Reshaping a minibinder against MepB

The surface this binder covers on MepB, a protein from Kaistella chaponensis, is put together from a loop at the N-terminus, the helix that follows it, the ends of neighbouring strands and a loop near the C-terminus. Much of it is hydrophobic, with charged and polar side chains scattered among the greasy ones. All the structures and binding effects here come from computation rather than measurement.

The target sequence is: MMMNFRNIKIAEINVLHELIFTSCNLKITDLKPEAESQEYGAHRFKLNDKKIIFRVAKITPTKTGQFVSIWKRNEQGITAPFDHKDEVDSLLIVTKTPTQFGLFMFLKKVLLEHRIISNETRDGKRGMRIYPSWDSTVNLQSQKTQAWQTRYFLDLSDAQNIDFIRIKNLFGVY

The 63-residue starting binder is: MKRFSNEEALEIFKKYAKLYAPENEDEFLEAAIKEMKKRSDGSTKEIKRIIALAYIRYLYEKE

The binder's third helix makes most of the initial contact. Along it, R49 and L53 meet the target near L19, A52 and I56 lie against target V15, and R57 and Y60 reach the target's K96 to T99 stretch. Target F5, in the N-terminal loop, is surrounded by the binder's I33, I51, A52 and Y55. Each step mutates the best design so far and is compared with it.

The first step, K45E with R49S, is likely a wash. Both sit early in the third helix. R49 lies along target L19 and F164 and hydrogen bonds to S23 and the L19 backbone, whereas serine makes a hydrogen bond to the target's E18 backbone. K45 only grazes target S23, and its replacement brings a negative charge close to E18. That sounds costly, but the binder shifts and its N-terminus picks up target D158 and Q160, which may compensate. The starting design stays.

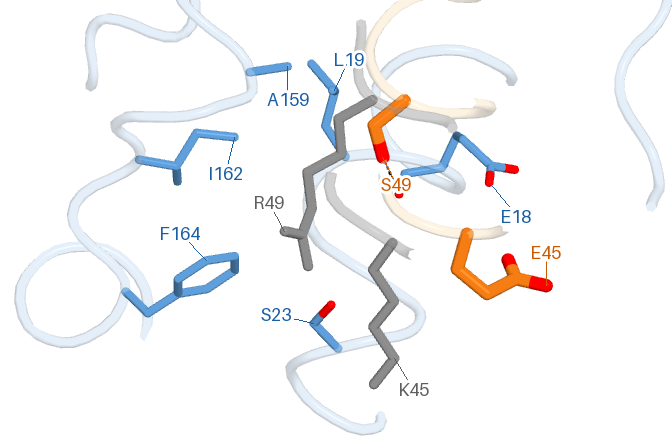
R49S and K45E near target E18, L19, S23 and F164, with old side chains in gray, new ones in orange and target residues in blue. Only one of the repeated predictions is pictured each time, with dashes for its possible hydrogen bonds; some don't hold up in repeat predictions, and the text doesn't count them.

With A52I and L59I, both in the third helix, the binder is predicted to grip the target worse. A52 nestles against target F5 and V15, while L59 just brushes target A11. The mutant cannot be placed with confidence, so there are no new contacts to inspect. Isoleucine may be too bulky for the alanine's space, though the two mutations cannot be separated.

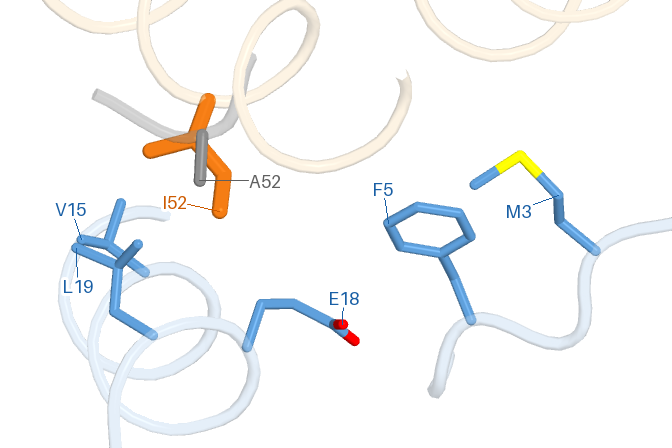
A52I beside target F5, V15, E18 and L19.

Next comes K48L, probably indistinguishable in affinity from the best design so far. The lysine, on the third helix, rests against target M3. The leucine meets target F5 and E18 instead, with the binder docked differently. One contact seems to be traded for others of similar worth, and the mutation is not kept.

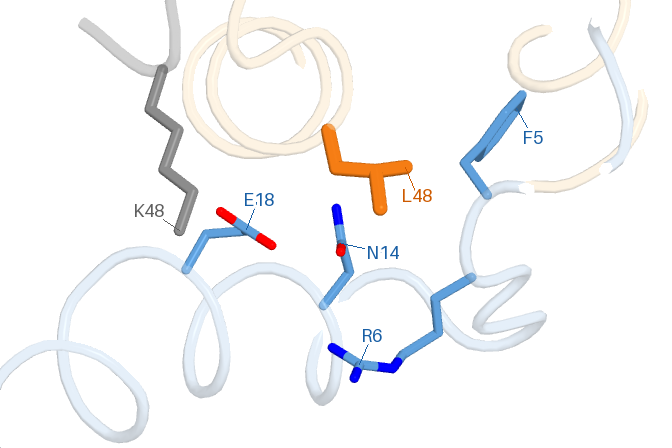
K48L near target F5, N14 and E18, with the old binder laid onto the new pose.

Compared with the best design so far, the binder carrying I56N and L59I shows a predicted loss of affinity. I56 fits among target A11, E12, V15 and F101, a largely nonpolar site where an asparagine amide would struggle to replace the hydrogen bonds it makes with water. No reliable docking emerges. Asparagine is the natural suspect, but L59I is present here too, as it is with A52I, and could contribute to both results.

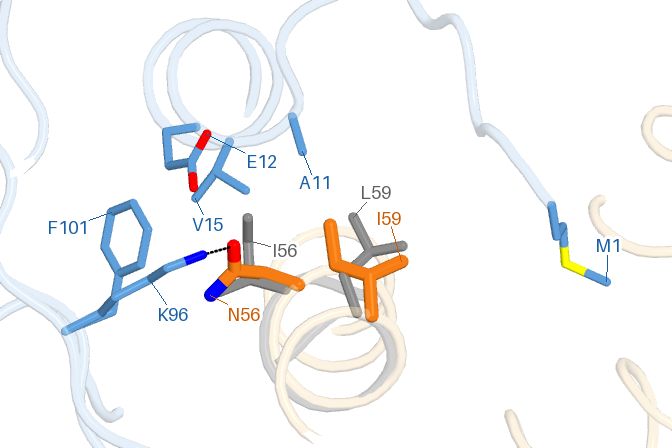
I56N and L59I with target A11, E12, V15 and F101.

Introduce L29I and L53E and the model gives a steep decline in binding. L29, in the second helix, has only a glancing contact with target F5. L53, in the middle of the third, sits against target L19, F101, L156 and A159. The mutant's placement is uncertain, but burying a carboxylate among those side chains, close to target D158, would be expensive, and is the likelier cause of the two.

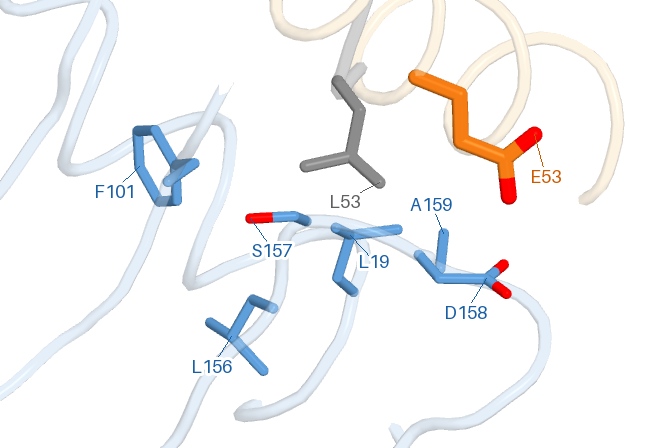
L53E among target L19, F101, L156, D158 and A159.

Between the best design so far and the variant with Y55V and L59Y, the better predicted binder is the former, by a wide margin. The third helix gives up the ring that lies against target F5 and gains one a turn later, where leucine hardly reaches target A11. No convincing complex results. Valine may leave a gap and suits a helix poorly, or the new tyrosine may crowd its neighbours.

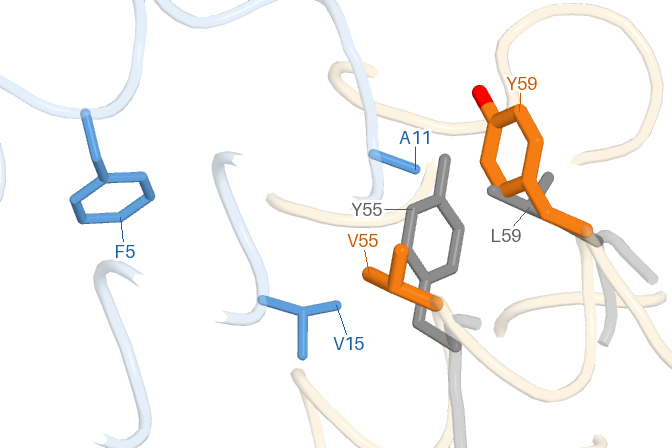
Y55V and L59Y near target F5, A11 and V15.

L53V on its own is likely to make little difference. The shorter side chain still reaches target L19 and A159 but lets go of F101 and L156. Meanwhile the binder's R3 and F4 engage target Q160, and its N6 hydrogen bonds to the target's S157 backbone. The site appears to tolerate a smaller hydrophobe, perhaps helped by these additions. We keep the leucine.

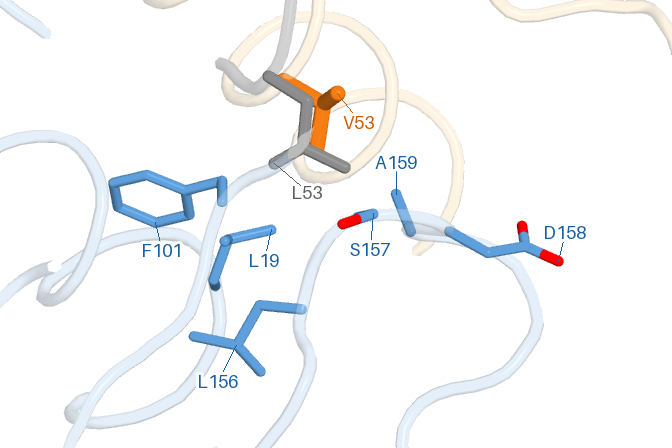
L53V with target L19, F101, L156 and A159.

With I50F, the binder is expected to hold the target far less well. I50 lies on the flank of the third helix, only skimming target A159, and the mutant has no dependable docked position. So slight a contact does not explain the size of the effect. A rigid ring might obstruct the target's C-terminal loop or disturb the binder's own packing.

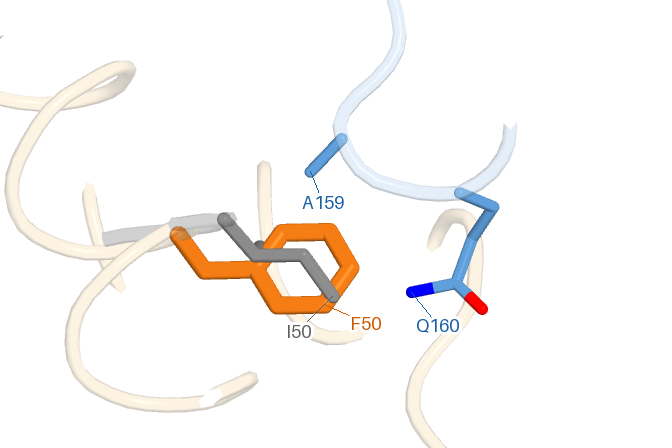
I50F next to target A159 and Q160.

One turn earlier in that helix is E46L, probably a looser binder than the best design so far. The glutamate makes only marginal contact with target A159, and the leucine version cannot be docked reliably. The contacts say little, but a greasy side chain may be a poor match for this edge, near the target's polar Q160.

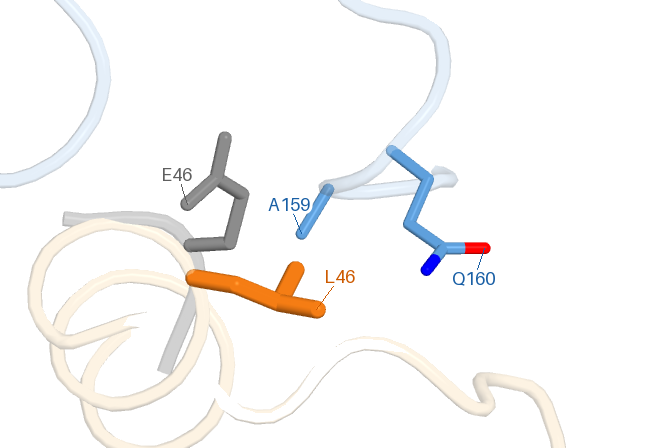
E46L next to target A159 and Q160.

Relative to the best design so far, the binder carrying Y55F shows a large computed loss of affinity. Tyrosine leans on target F5, and phenylalanine ought to be able to do the same, yet the model settles on no clear arrangement. Only a hydroxyl has gone, and it has no evident hydrogen bond to the target. Its polarity or extra reach may matter, but the contacts leave this unexplained.

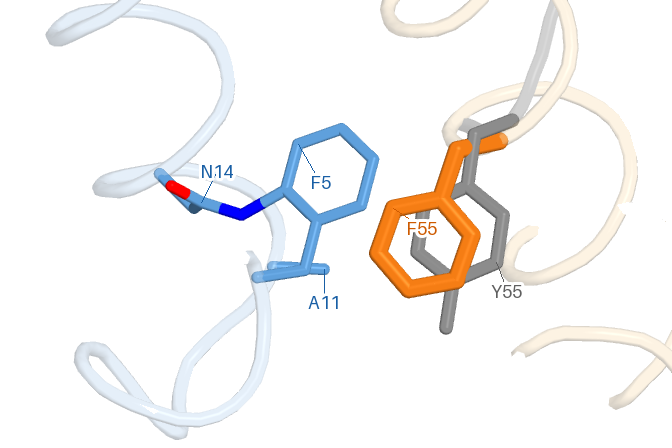
Y55F with target F5, A11 and N14.

Put in I33V and I50K and what you get is a predicted decline in binding. I33, in the second helix, touches target F5, and valine shortens it by a carbon. Lysine puts a charge on the third helix where I50 skirts target A159. With no trustworthy structure of this complex, either could be responsible, although both replacements for I50 now accompany a predicted loss.

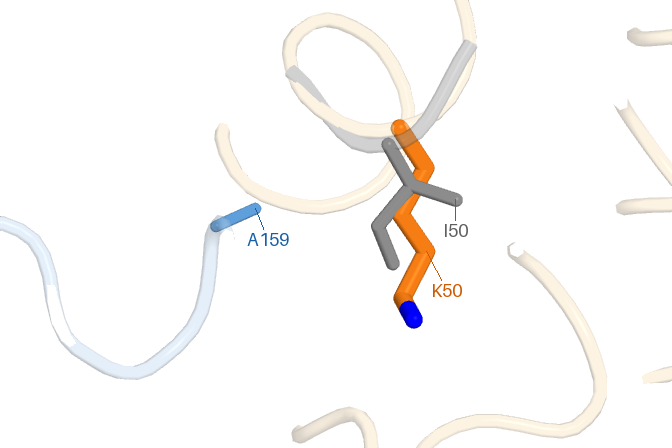
I50K beside target A159.

Of the best design so far and its L53F variant, the one expected to bind better is the former. Phenylalanine preserves the hydrophobic character that target L19, F101, L156 and A159 seem to prefer, but the variant finds no well-defined fit. Taken with the valine and glutamate results, this suggests a nonpolar site with little room beyond a leucine.

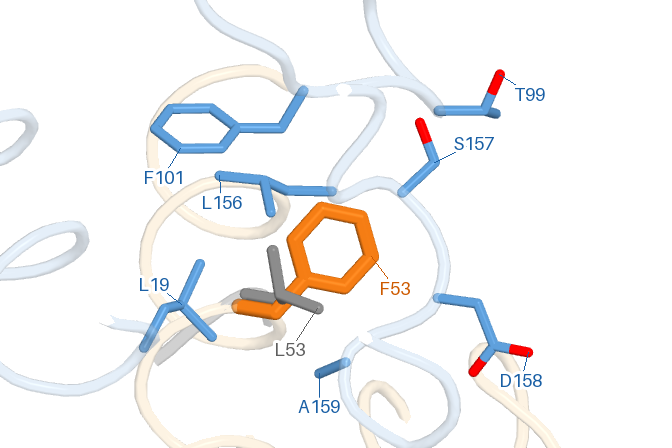
L53F among target L19, F101, L156 and A159.

Y55W is likely a large improvement. Where tyrosine meets just target F5, the indole spreads across M3, N4 and F5 in the N-terminal loop and A11, N14 and V15 in the adjoining helix. The surroundings adjust: the binder's F13 and E25 now touch target F5 and its N6 bonds to the target's S157 backbone, while its I33 and K48 lose their contacts with the N-terminal loop. Tryptophan plausibly fills a hollow that tyrosine only partly occupies and that valine and phenylalanine would fill even less. This becomes the best design so far.

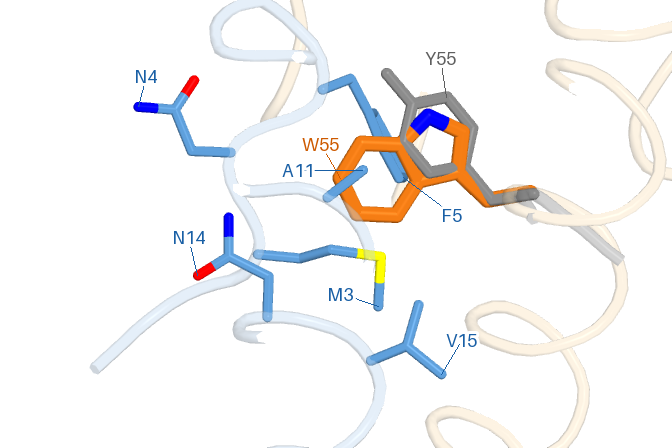
Y55W with target M3, N4, F5, A11, N14 and V15.

With F28M added to that design, the modelled grip is about the same. F28, in the second helix, lies against target F5, and methionine makes no lasting contact. The binder's F13 and E25 also leave F5, and E25 loses a salt bridge to target R6. These contacts seem dispensable, perhaps because the binder's W55 covers the same loop. The mutation is not carried forward.

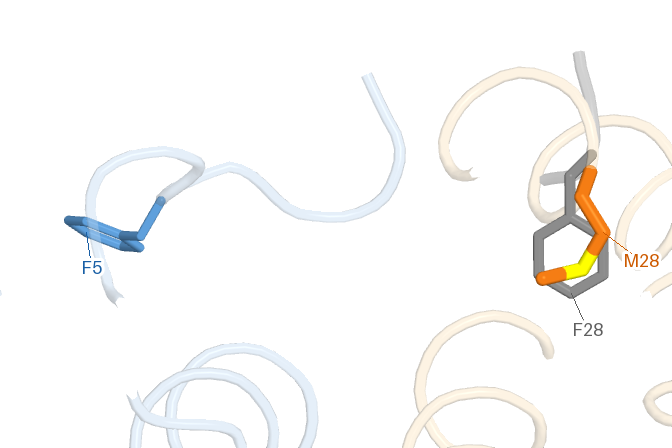
F28M beside target F5.

Then comes N6M with A52V, probably much looser than the best design so far. In the first helix, methionine gives up the asparagine's hydrogen bond to the target's S157 backbone and finds nothing in return. Valine keeps the contacts A52 has with target V15 and E18 and adds F5, but the binder's E25 and F28 come off F5 and its I50 off target Q160. A branched side chain at 52 may wedge the surfaces apart, which would fit the isoleucine result, but neither is tested alone and the lost hydrogen bond could matter as much.

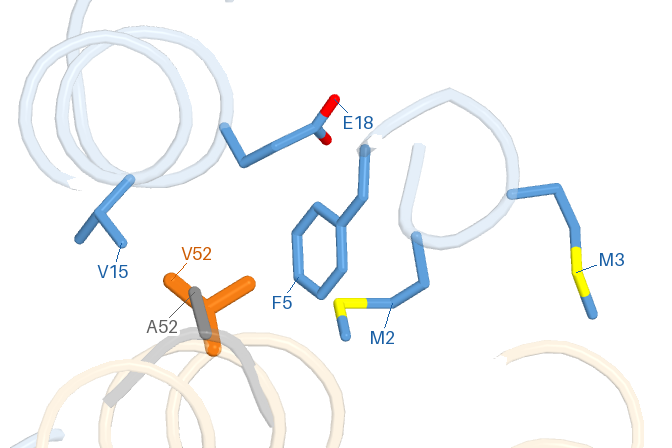
A52V with target M3, F5, V15 and E18.

Against the best design so far, the binder carrying R57I shows a predicted drop in affinity. The arginine reaches from late in the third helix to hydrogen bond with the backbone of target P98. Isoleucine has no side-chain donor and scarcely meets that proline. The binder's L53 also loses target L19, and its L59 loses target I8, so the arginine may help seat the whole helix.

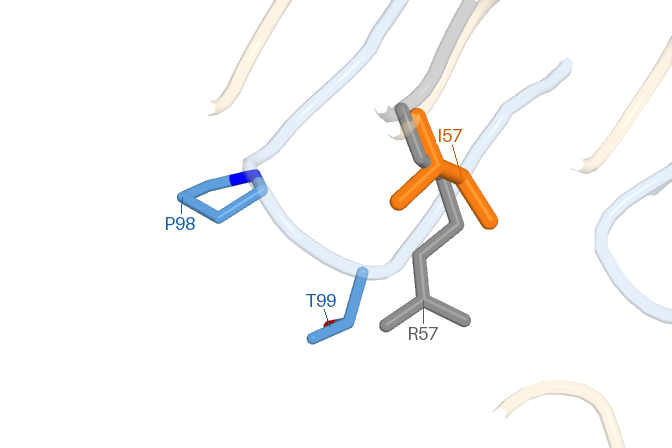
R57I near target P98 and T99.

Introduce F4R and the prediction is a sharp decline in binding. F4, in the binder's N-terminal loop, hydrogen bonds to target Q160 through its backbone. Arginine has the same backbone yet makes no consistent contact, and the distant bond from binder R57 to target P98 goes too. The phenyl ring may work indirectly, holding the loop in position against the rest of the binder.

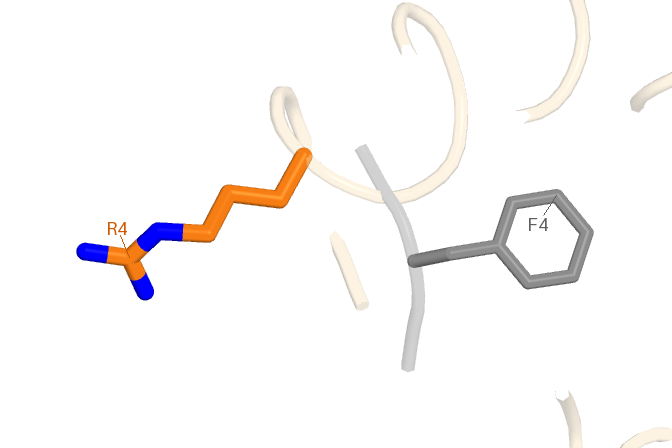
F4R, with the old binder laid onto the new pose and no target residue close enough to be drawn.

Set the best design so far beside the R49Y variant and the former is by far the better predicted binder. Arginine's flexible chain runs along target L19 and F164 and ends in hydrogen bonds to S23 and the L19 backbone. The tyrosine variant yields no credible docking. Since serine is tolerated here alongside K45E, lost bonds may be only part of the explanation, with a stiff, broad ring also failing to fit.

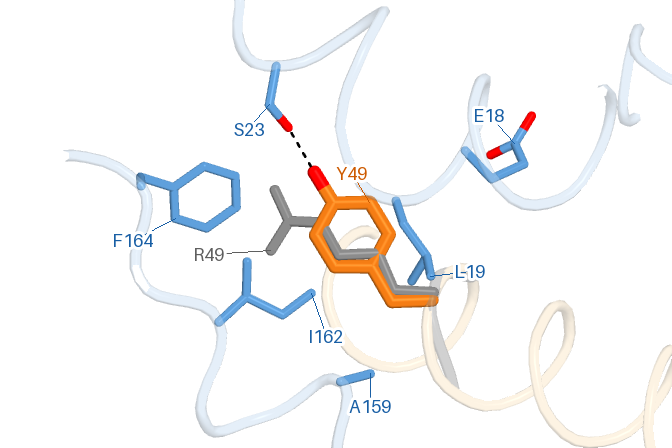
R49Y with target E18, L19, S23 and F164.

A21L with E46Q is likely an improvement. Neither original residue is in steady contact with the target. L21, in the loop between the first two helices, now reaches target F5. Q46 lies against target Q160 and hydrogen bonds to the A159 backbone, something an amide can do as a donor where glutamate and leucine cannot. Nearby, binder K45 gains a salt bridge to target E18 and a hydrogen bond to T22. Each mutation adds a sensible contact, so the credit stays with the pair, and both are kept.

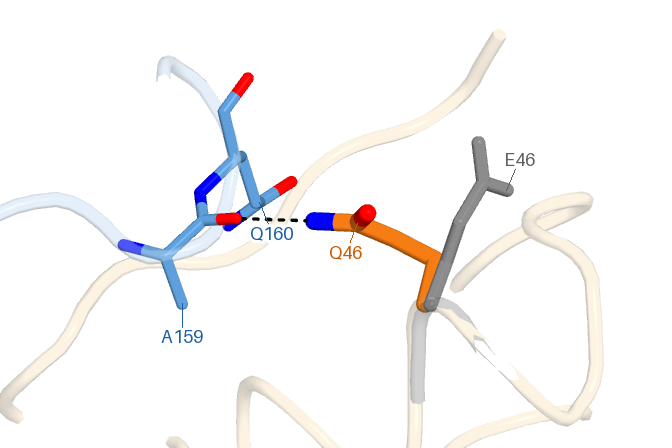
E46Q beside target A159 and Q160.

That makes the design with A21L, E46Q and Y55W the best of the run. Its interface is modelled with confidence, and it is predicted to bind far better than the starting design.

Its sequence is: MKRFSNEEALEIFKKYAKLYLPENEDEFLEAAIKEMKKRSDGSTKQIKRIIALAWIRYLYEKE

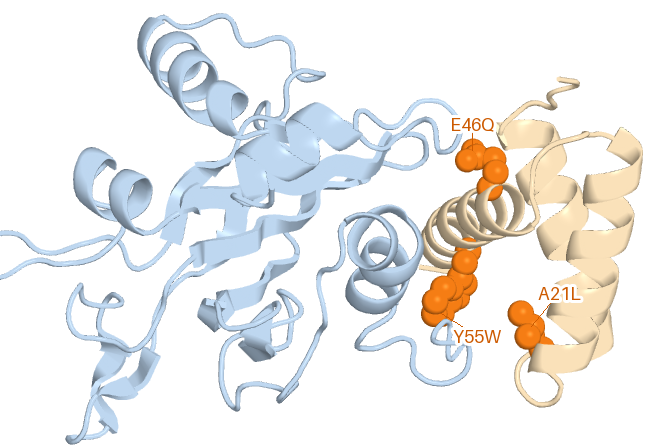
The whole final complex, with the target pale blue, the binder pale orange and the side chains that differ from the start as orange spheres.

What the predictions favor on this target is a helix laid along the hydrophobic surface around V15, L19 and F101, with side chains closely matched to the space. The clearest preference is tryptophan at binder position 55, bridging the target's N-terminal loop and helix. Position 53 wants a moderate aliphatic residue, leucine or valine. Alanine at 52 and isoleucine at 56 look worth keeping, although that evidence comes from paired mutations. Leucine at 21 adds cover for target F5.

Around this core, the predictions favor polar side chains that can reach the target's backbone: arginine at 49 for L19, and glutamine at 46 and asparagine at 6 for the C-terminal loop. Arginine is also preferred to isoleucine at 57, though its bond to target P98 is not seen in the final model, and phenylalanine at 4 appears to support the backbone bond to target Q160. Positions 28 and 48 show some latitude. The changes to avoid are aromatic rings at 49, 50 and 53, smaller residues at 55, leucine at 46 and arginine at 4, and, more tentatively, branched side chains at 52 and polar or charged ones at 53 and 56.